# Designing a minibinder for a DUF6935 domain-containing protein

Target, a DUF6935 domain-containing protein: MNLSEFKKLWDKLGTTEEGAIKCYIIGAIEYVNGNDDGEKMCAMTIPKNYLNKKGLLGPSEKYLLTHMKEQPDTPKSYLGGTPENDYAYSYDNDLVVLENKSQRGEKSSKLFIQSGGKDFPTPVRLRKNKHGYWKLFSTGSIATGVKETEDDDF

Starting binder: MKKVKIEDMSKEELEDLIEEGRRALGAARIMAKEKTGNPNIPYNSEEVFKIFYKIIKKQFVVNIDEEEARKLRKLVLQ

In silico complex, binder last:
């Protein structure tokens, strides 16, 4: 996915909490798959004051993204990846949102999403900006590692 | 790259650094929980500090040493 295609996707999906989270995850997947534009994709989904003076990810967000590159199954686990399917994913998959654990407000929300590679749901805090886009104010839990792929050396 | 002392920073530079430090400390604690398996790990623990320092050192335009990073953590935690 190129940055122009991602921008169109962000314009459609970034108006909901789960759509904004999905866009961050897509940017993270692009990054771990070697697309350097993945950093810029993630940068669109977080608050501007988390960005550095060049408009790229600041130190904390960059650290989390590079951590995921060392464990690339982590972001894939939110879009269909599991240890059983070797973390096969699709951008057509929706996030699994645990609505009974989540809190949705008019301009501030805390969602819990399910990873296919973790036992516990992942919390994500968001706020809606004045243009109607939701921005991720917490991304650290998204970046925590997942279970290893199942052994298939039979 | 020259080492930078927090005491020599302008008010604006220091405020920016504290905000970056706050985010870095939050990220560091989440990663420390993962690494140690301790969900109640304190923000001021050495495990959290080690990751915090990696984030701060790797990111900076300026060279900040461990002593200055501990001062920054103290400012963030107050």
């Amino acid at each position: 996915m190129n940055l122009s295609e991602f921008k169109k996707l962000w314009d459609k999906l970034g108006t909901t909490e789960e759509g904004a989270i999905k866009c961050y995850i897509i940017g993270a997947i692009e990054y771990v798959n070697g697309n350097d534009d993945g950093e810029k994709m993630c940068a669109m989904t977080i608050p501007k004051n988390y960005l550095n003076k060049k408009g790229l990810l600041g130190p904390s967000e960059k650290y989390l993204l590079t951590h995921m590159k060392e464990q690339p199954d982590t972001p894939k686990s939110y879009l269909g990846g599991t240890p059983e399917n070797d973390y096969a994913y699709s951008y057509d998959n929706d996030l699994v949102v645990l609505e009974n654990k989540s809190q949705r407000g008019e301009k501030s929300s805390k969602l819990f999403i399910q990873s296919g590679g973790k036992d516990f749901p992942t919390p994500v805090r968001l706020r809606k900006n004045k243009h109607g886009y939701w921005k991720l104010f917490s991304t650290g839990s998204i970046a925590t590692g997942v279970k290893e792929t199942e052994d298939d050396d039979f | 790259m020259k080492k930078v002392k927090i005491e020599d920073m302008s008010k604006e530079e220091l405020e920016d650094l504290i905000e970056e430090g706050r985010r870095a400390l939050g990220a560091a604690r989440i990663m420390a929980k993962e690494k140690t398996g301790n969900p109640n790990i304190p923000y001021n623990s050495e495990e959290v500090f080690k990751i915090f320092y990696k984030i701060i050192k790797k990111q900076f335009v300026v060279n900040i040493d461990e002593e200055e990073a501990r001062k920054l953590r103290k400012l963030v935690l107050q």

All structures and binding effects here are computed, not measured.

## The binder's first two helices

Problem: What does p.Glu20Tyr do in the binder's first helix?

Solution: It is predicted to destabilize the complex, so the starting binder remains the template. Glu20 rests against target Pro59, whereas the variant cannot be placed reliably. An aromatic ring may be too bulky here.

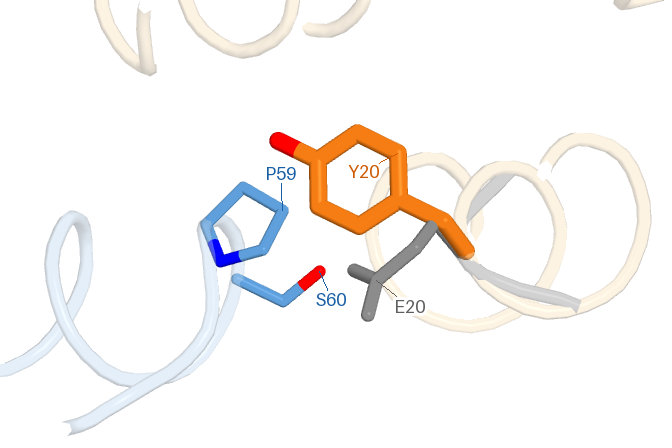
The p.Glu20Tyr variant laid onto the earlier pose by target Pro59 and Ser60, with the old side chain gray, the new one orange and target residues blue. Throughout, dashed lines are the polar contacts of just the one model drawn; the text goes by what most predictions agree on, which may be fewer bonds.

Problem: How does p.Lys58Arg, in the second helix, fare?

Solution: The predicted effect is negative. Lys58 only grazes target Thr66, and arginine leaves the binding arrangement uncertain despite keeping the charge. So faint a contact does little to explain this.

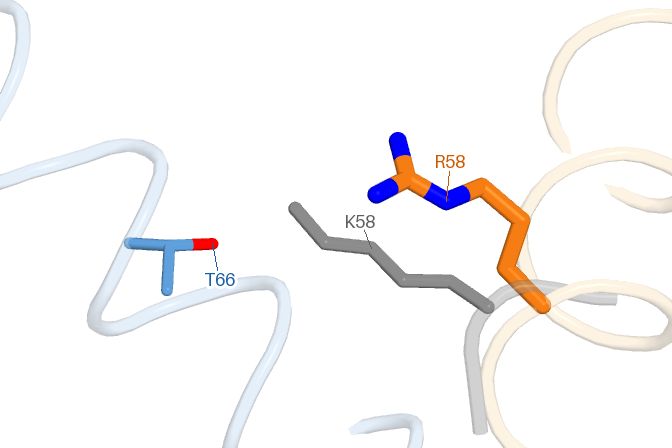
The p.Lys58Arg mutation beside target Thr66.

Problem: What follows from pairing p.Ile30His with p.Glu34Arg in the first helix?

Solution: This variant is predicted to bind worse. In the template, Ile30 lies against target Gly140, while Glu34 touches target Thr144 and hydrogen-bonds to His67 and the Gly145 backbone. No dependable pose emerges, and either the more polar histidine or the charge reversal could be responsible.

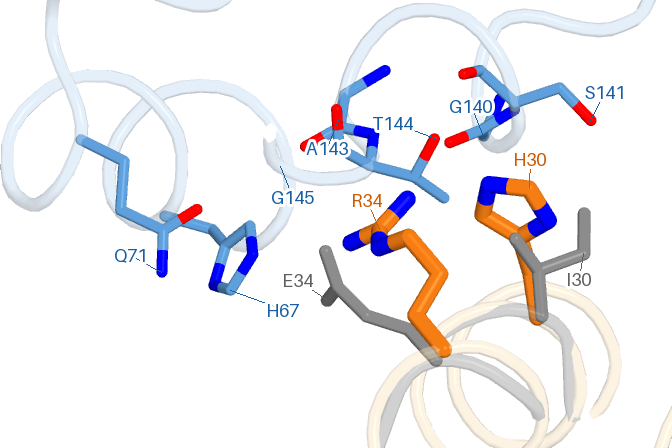
The p.Ile30His and p.Glu34Arg variant laid onto the earlier pose near target His67, Gly140, Thr144 and Gly145.

Problem: What about p.Met31Tyr, in the same helix?

Solution: It is expected to reduce affinity. Met31 nestles among target Tyr63, Leu64, His67, Ala143 and Thr144, but the tyrosine variant finds no convincing placement. A site that accepts flexible methionine may lack room for a rigid ring.

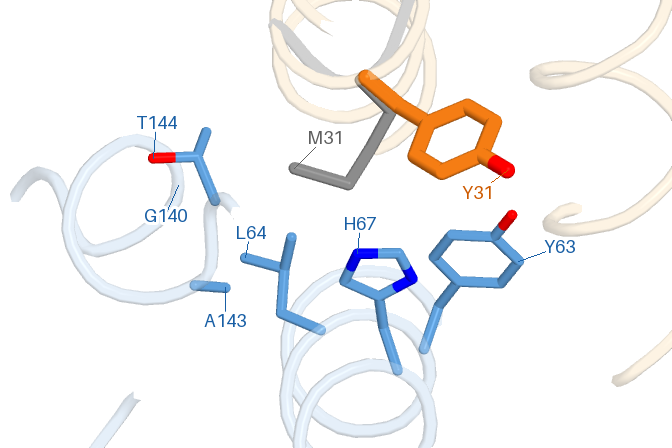
The p.Met31Tyr variant laid onto the earlier pose among target Tyr63, Leu64, His67, Ala143 and Thr144.

Problem: Back in the second helix, what does p.Lys58Gly do?

Solution: It is predicted to stabilize the complex and becomes the template. The glancing contact with target Thr66 disappears and nothing replaces it. Given the arginine result, a long, positive side chain may be a burden here, or glycine may help the helix turn into the following loop.

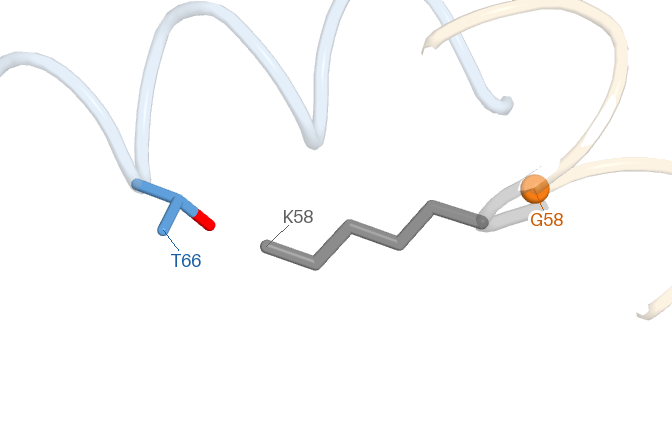
The p.Lys58Gly mutation beside target Thr66.

## The patch around target Tyr63 and His67

Problem: How does the binder respond to p.Glu34Leu with the loop mutation p.Gln59Ser?

Solution: The predicted effect is strongly negative, and the pose becomes uncertain. Leucine's side chain cannot make Glu34's hydrogen bonds to target His67 and Gly145. Gln59 has no lasting contact in this template, which points toward position 34, though the two are not tested apart.

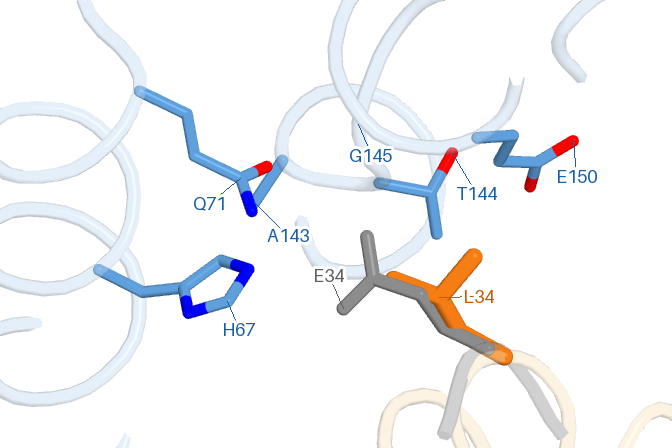
The p.Glu34Leu mutation near target His67, Thr144 and Gly145.

Problem: What happens when p.Met31Leu joins p.Lys54Asp in the second helix?

Solution: The pair is expected to enhance affinity, and both enter the template. Leu31 keeps target Tyr63, Leu64 and His67 but gives up Ala143 and Thr144. Where binder Lys54 made no persistent contact, Asp54 touches and hydrogen-bonds to target Tyr63. Binder Arg23 also gains a salt bridge to target Glu61. The new polar contacts may outweigh the lost packing, but neither mutation can claim the credit alone.

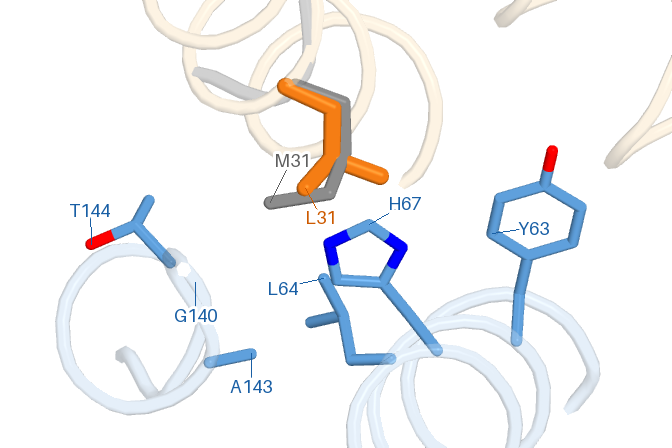
The p.Met31Leu mutation among target Tyr63, Leu64, His67, Ala143 and Thr144.

Problem: What comes of p.Ile55Met in the second helix with p.Val61Met in the loop?

Solution: Together they are predicted to be harmful. Ile55 sits against target Pro59 and Tyr63, while Met55 meets Ser60 and Tyr63. Position 61 also loses Pro59, and the backbone of binder Ala24 loses its hydrogen bond to target Ser60. The shorter, branched side chains may seat the binder better around the proline.

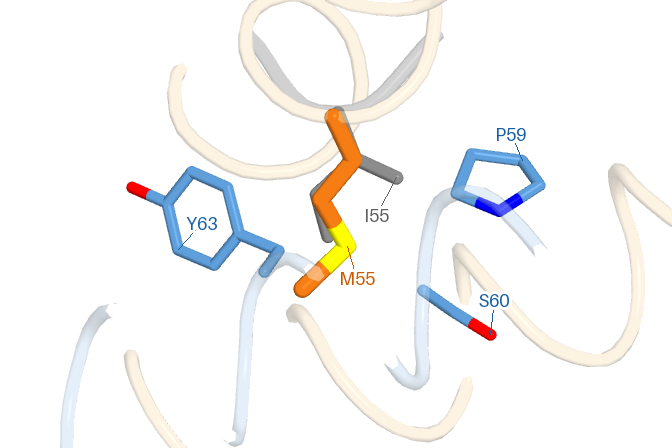
The p.Ile55Met mutation near target Pro59, Ser60 and Tyr63.

Problem: And if p.Ile55Met is paired with p.Leu31Tyr?

Solution: The variant is predicted to bind much worse. Both original residues press on target Tyr63, with Leu31 also reaching Leu64 and His67, and Ile55 reaching Pro59. No trustworthy pose remains. Crowding at position 31 would fit the earlier tyrosine result, though Met55 may contribute.

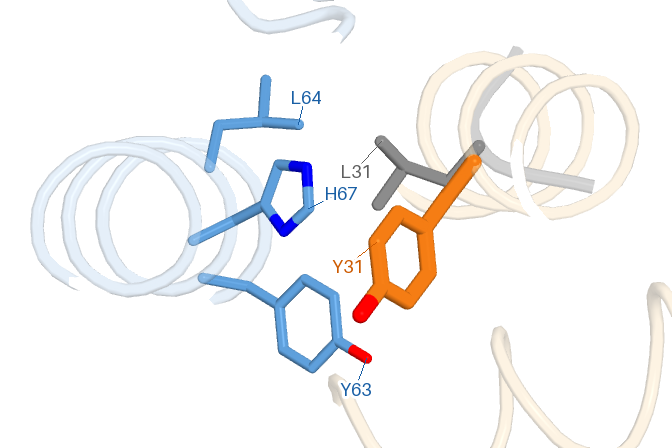
The p.Leu31Tyr mutation near target Tyr63, Leu64 and His67.

Problem: What is the effect of p.Glu34Thr with p.Phe60Leu in the loop?

Solution: They are predicted to destabilize the complex severely. Leu60 touches target Pro59 as phenylalanine did, but Thr34 merely brushes target Thr144 and Gly145 and makes neither of glutamate's hydrogen bonds. Threonine is probably too short, although a cost from Leu60 cannot be excluded.

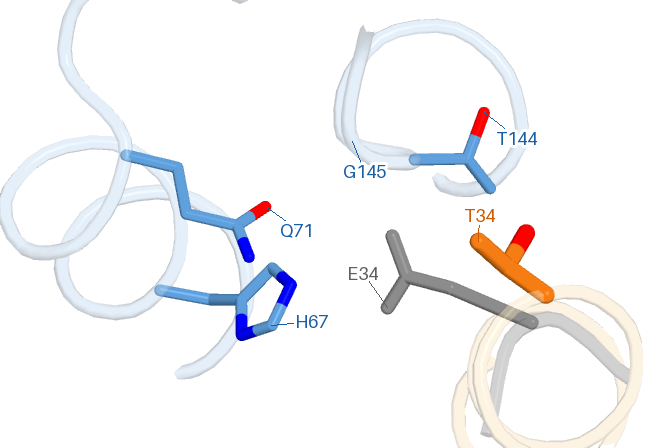
The p.Glu34Thr mutation near target His67, Thr144 and Gly145.

Problem: How do p.Glu19Asp and p.Glu34Ser, both in the first helix, fare?

Solution: Their predicted effect is negative. Position 19 has no stable contact with either side chain. Ser34 retains only target Thr144, and binder Leu31 loses its contact with target His67. Glutamate's hydrogen bonds may therefore help hold neighboring residues in place.

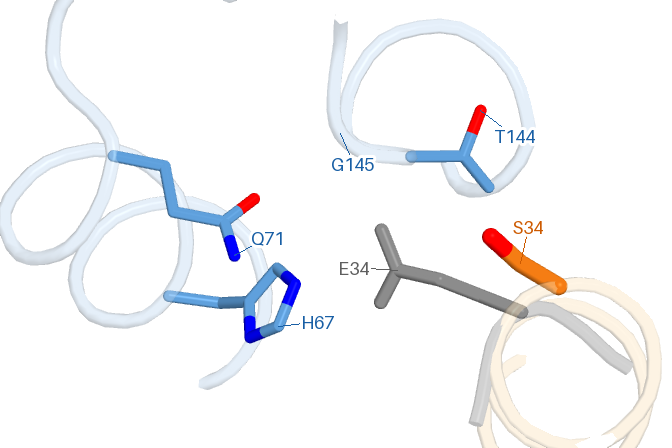
The p.Glu34Ser mutation near target His67, Thr144 and Gly145.

## The first helix, the loop and their surroundings

Problem: What does p.Arg23Trp do in the first helix?

Solution: It is expected to reduce affinity sharply. Arg23 lies along target Tyr50 and forms a salt bridge with target Glu61, whereas the variant has no well-defined pose. Tryptophan cannot pair with that negative charge, and its bulk may be hard to fit.

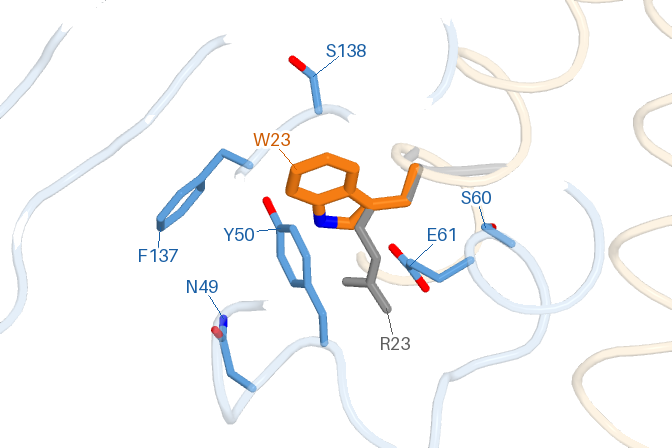
The p.Arg23Trp variant laid onto the earlier pose near target Asn49, Tyr50 and Glu61.

Problem: What results from p.Gly26Glu in the first helix with p.Val61Asp in the loop?

Solution: This variant is predicted to bind better and becomes the template. Glu26 forms a salt bridge with Arg125 on a target strand, where glycine had no regular contact. Asp61 gives up valine's contact with target Pro59. The new charge pair is a plausible cause, though it is not tested alone.

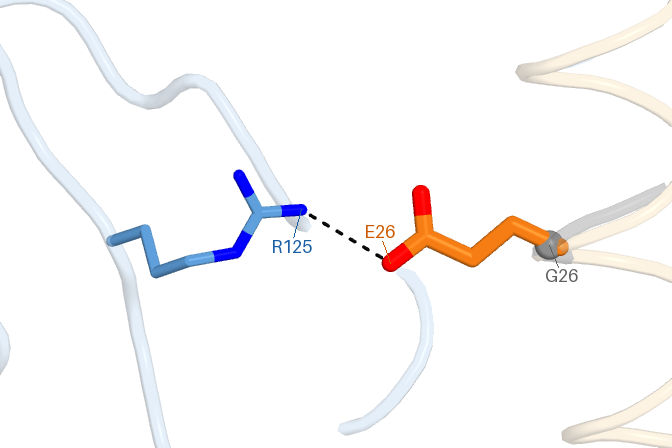
The p.Gly26Glu mutation beside target Arg125.

Problem: How does the loop take p.Phe60Glu?

Solution: The mutation is predicted to be helpful and is carried forward. Position 60 trades contact with target Pro59 for a salt bridge to target Lys54. Here, a complementary charge seems worth more than hydrophobic packing.

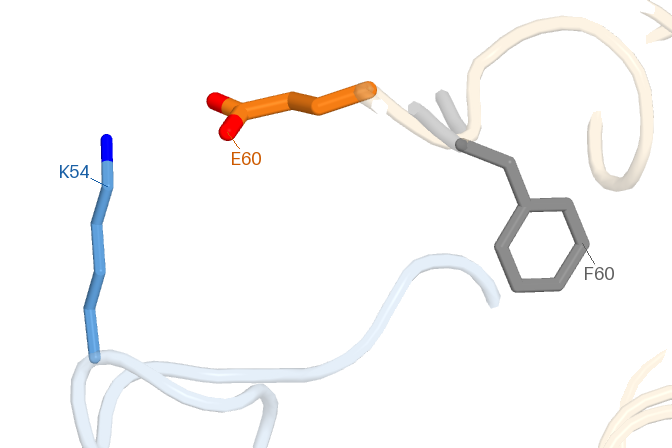
The p.Phe60Glu mutation beside target Lys54, with the old binder laid onto the new pose.

Problem: What of p.Tyr53Trp in the second helix together with p.Gln59Met in the loop?

Solution: The predicted effect is positive, and both join the template. Neither aromatic residue at 53 engages the target consistently, while Gln59 and Met59 each touch target Pro59 here. Nonpolar methionine may suit the proline ring better, but the unchanged contacts leave the cause open.

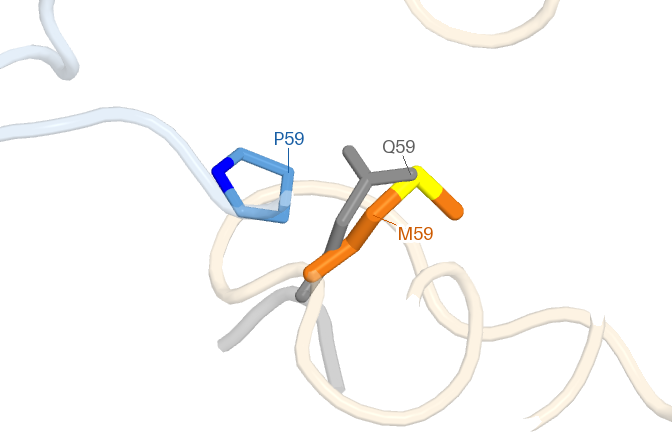
The p.Gln59Met mutation beside target Pro59.

Problem: What happens with p.Ile30Val and p.Glu34Lys in the first helix?

Solution: The pair is predicted to destabilize the complex. Val30 keeps target Gly140 and adds Ser141. Lys34 still touches target Thr144 and hydrogen-bonds to the Gly145 backbone, but loses the bond to His67. Binder Glu26 also loses its bridge to target Arg125. These polar losses may explain the result, though blame cannot be divided between the mutations.

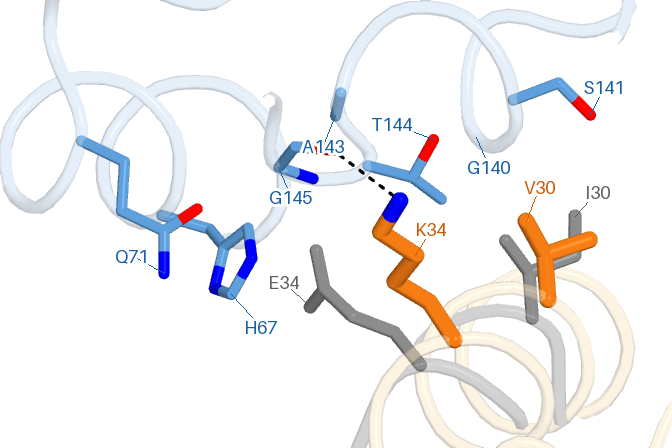
The p.Ile30Val and p.Glu34Lys mutations near target His67, Gly140, Ser141, Thr144 and Gly145.

Problem: What do p.Ile18Leu in the first helix and p.Arg73Phe in the third do?

Solution: They are predicted to be harmless but bring no clear gain, so the template stands. Neither position holds a contact with the target before or after, which probably explains the indifference.

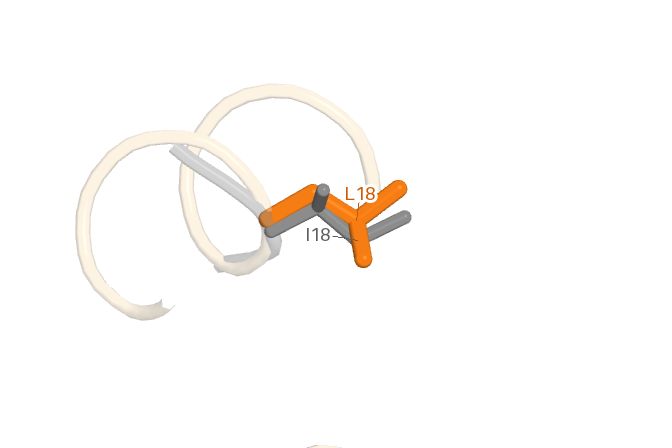
The p.Ile18Leu mutation, with no target residue close enough to be drawn.

Problem: How do p.Asp16Glu in the first helix and p.Val62Tyr in the loop fare?

Solution: Predicted binding is essentially unchanged, and neither is kept. Old and new side chains alike make no sustained contact with the target.

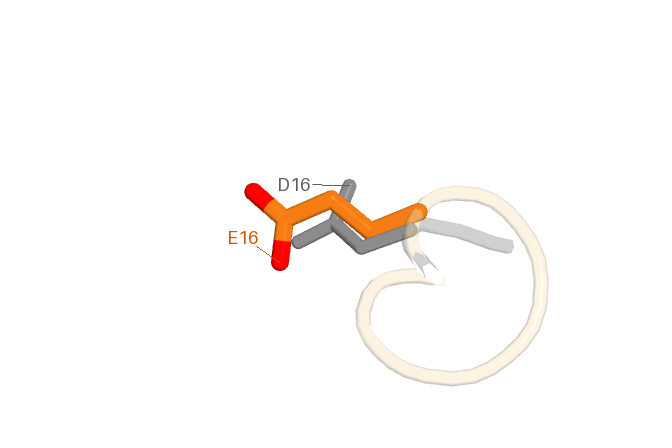
The p.Asp16Glu mutation, with no target residue close enough to be drawn.

## The interface as a whole

The best design carries p.Gly26Glu, p.Met31Leu, p.Tyr53Trp, p.Lys54Asp, p.Lys58Gly, p.Gln59Met, p.Phe60Glu and p.Val61Asp. It has a confidently modelled interface and is predicted to bind far better than the starting binder.

Its sequence: MKKVKIEDMSKEELEDLIEEGRRALEAARILAKEKTGNPNIPYNSEEVFKIFWDIIKGMEDVNIDEEEARKLRKLVLQ

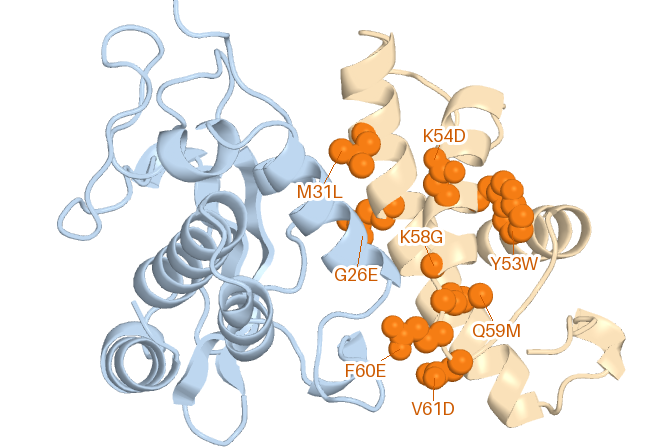
The whole final complex, with the target pale blue, the binder pale orange and side chains that differ from the start as orange spheres.

The predictions favor a nonaromatic, hydrophobic center against the target helix bearing Pro59, Tyr63, Leu64 and His67. Binder Ala27, Leu31, Ile51, Ile55 and Met59 supply it, with Ile30 nearby on target Gly140 and the Ala24 backbone bonded to target Ser60. Binder Asp54 also rests on Tyr63, though its hydrogen bond is absent from the final model.

Around that center, they favor complementary charges: binder Arg23 with target Glu61, binder Glu26 with target Arg125, and binder Glu60 with target Lys54. Position 34 appears to need glutamate's reach and hydrogen bonding to target His67 and Gly145. Every variant replacing it is predicted to bind worse, although each carries a second mutation.

The models argue against large rings at binder positions 20, 23 and 31 and, less directly, methionine at 55. At 58, they prefer glycine to lysine or arginine.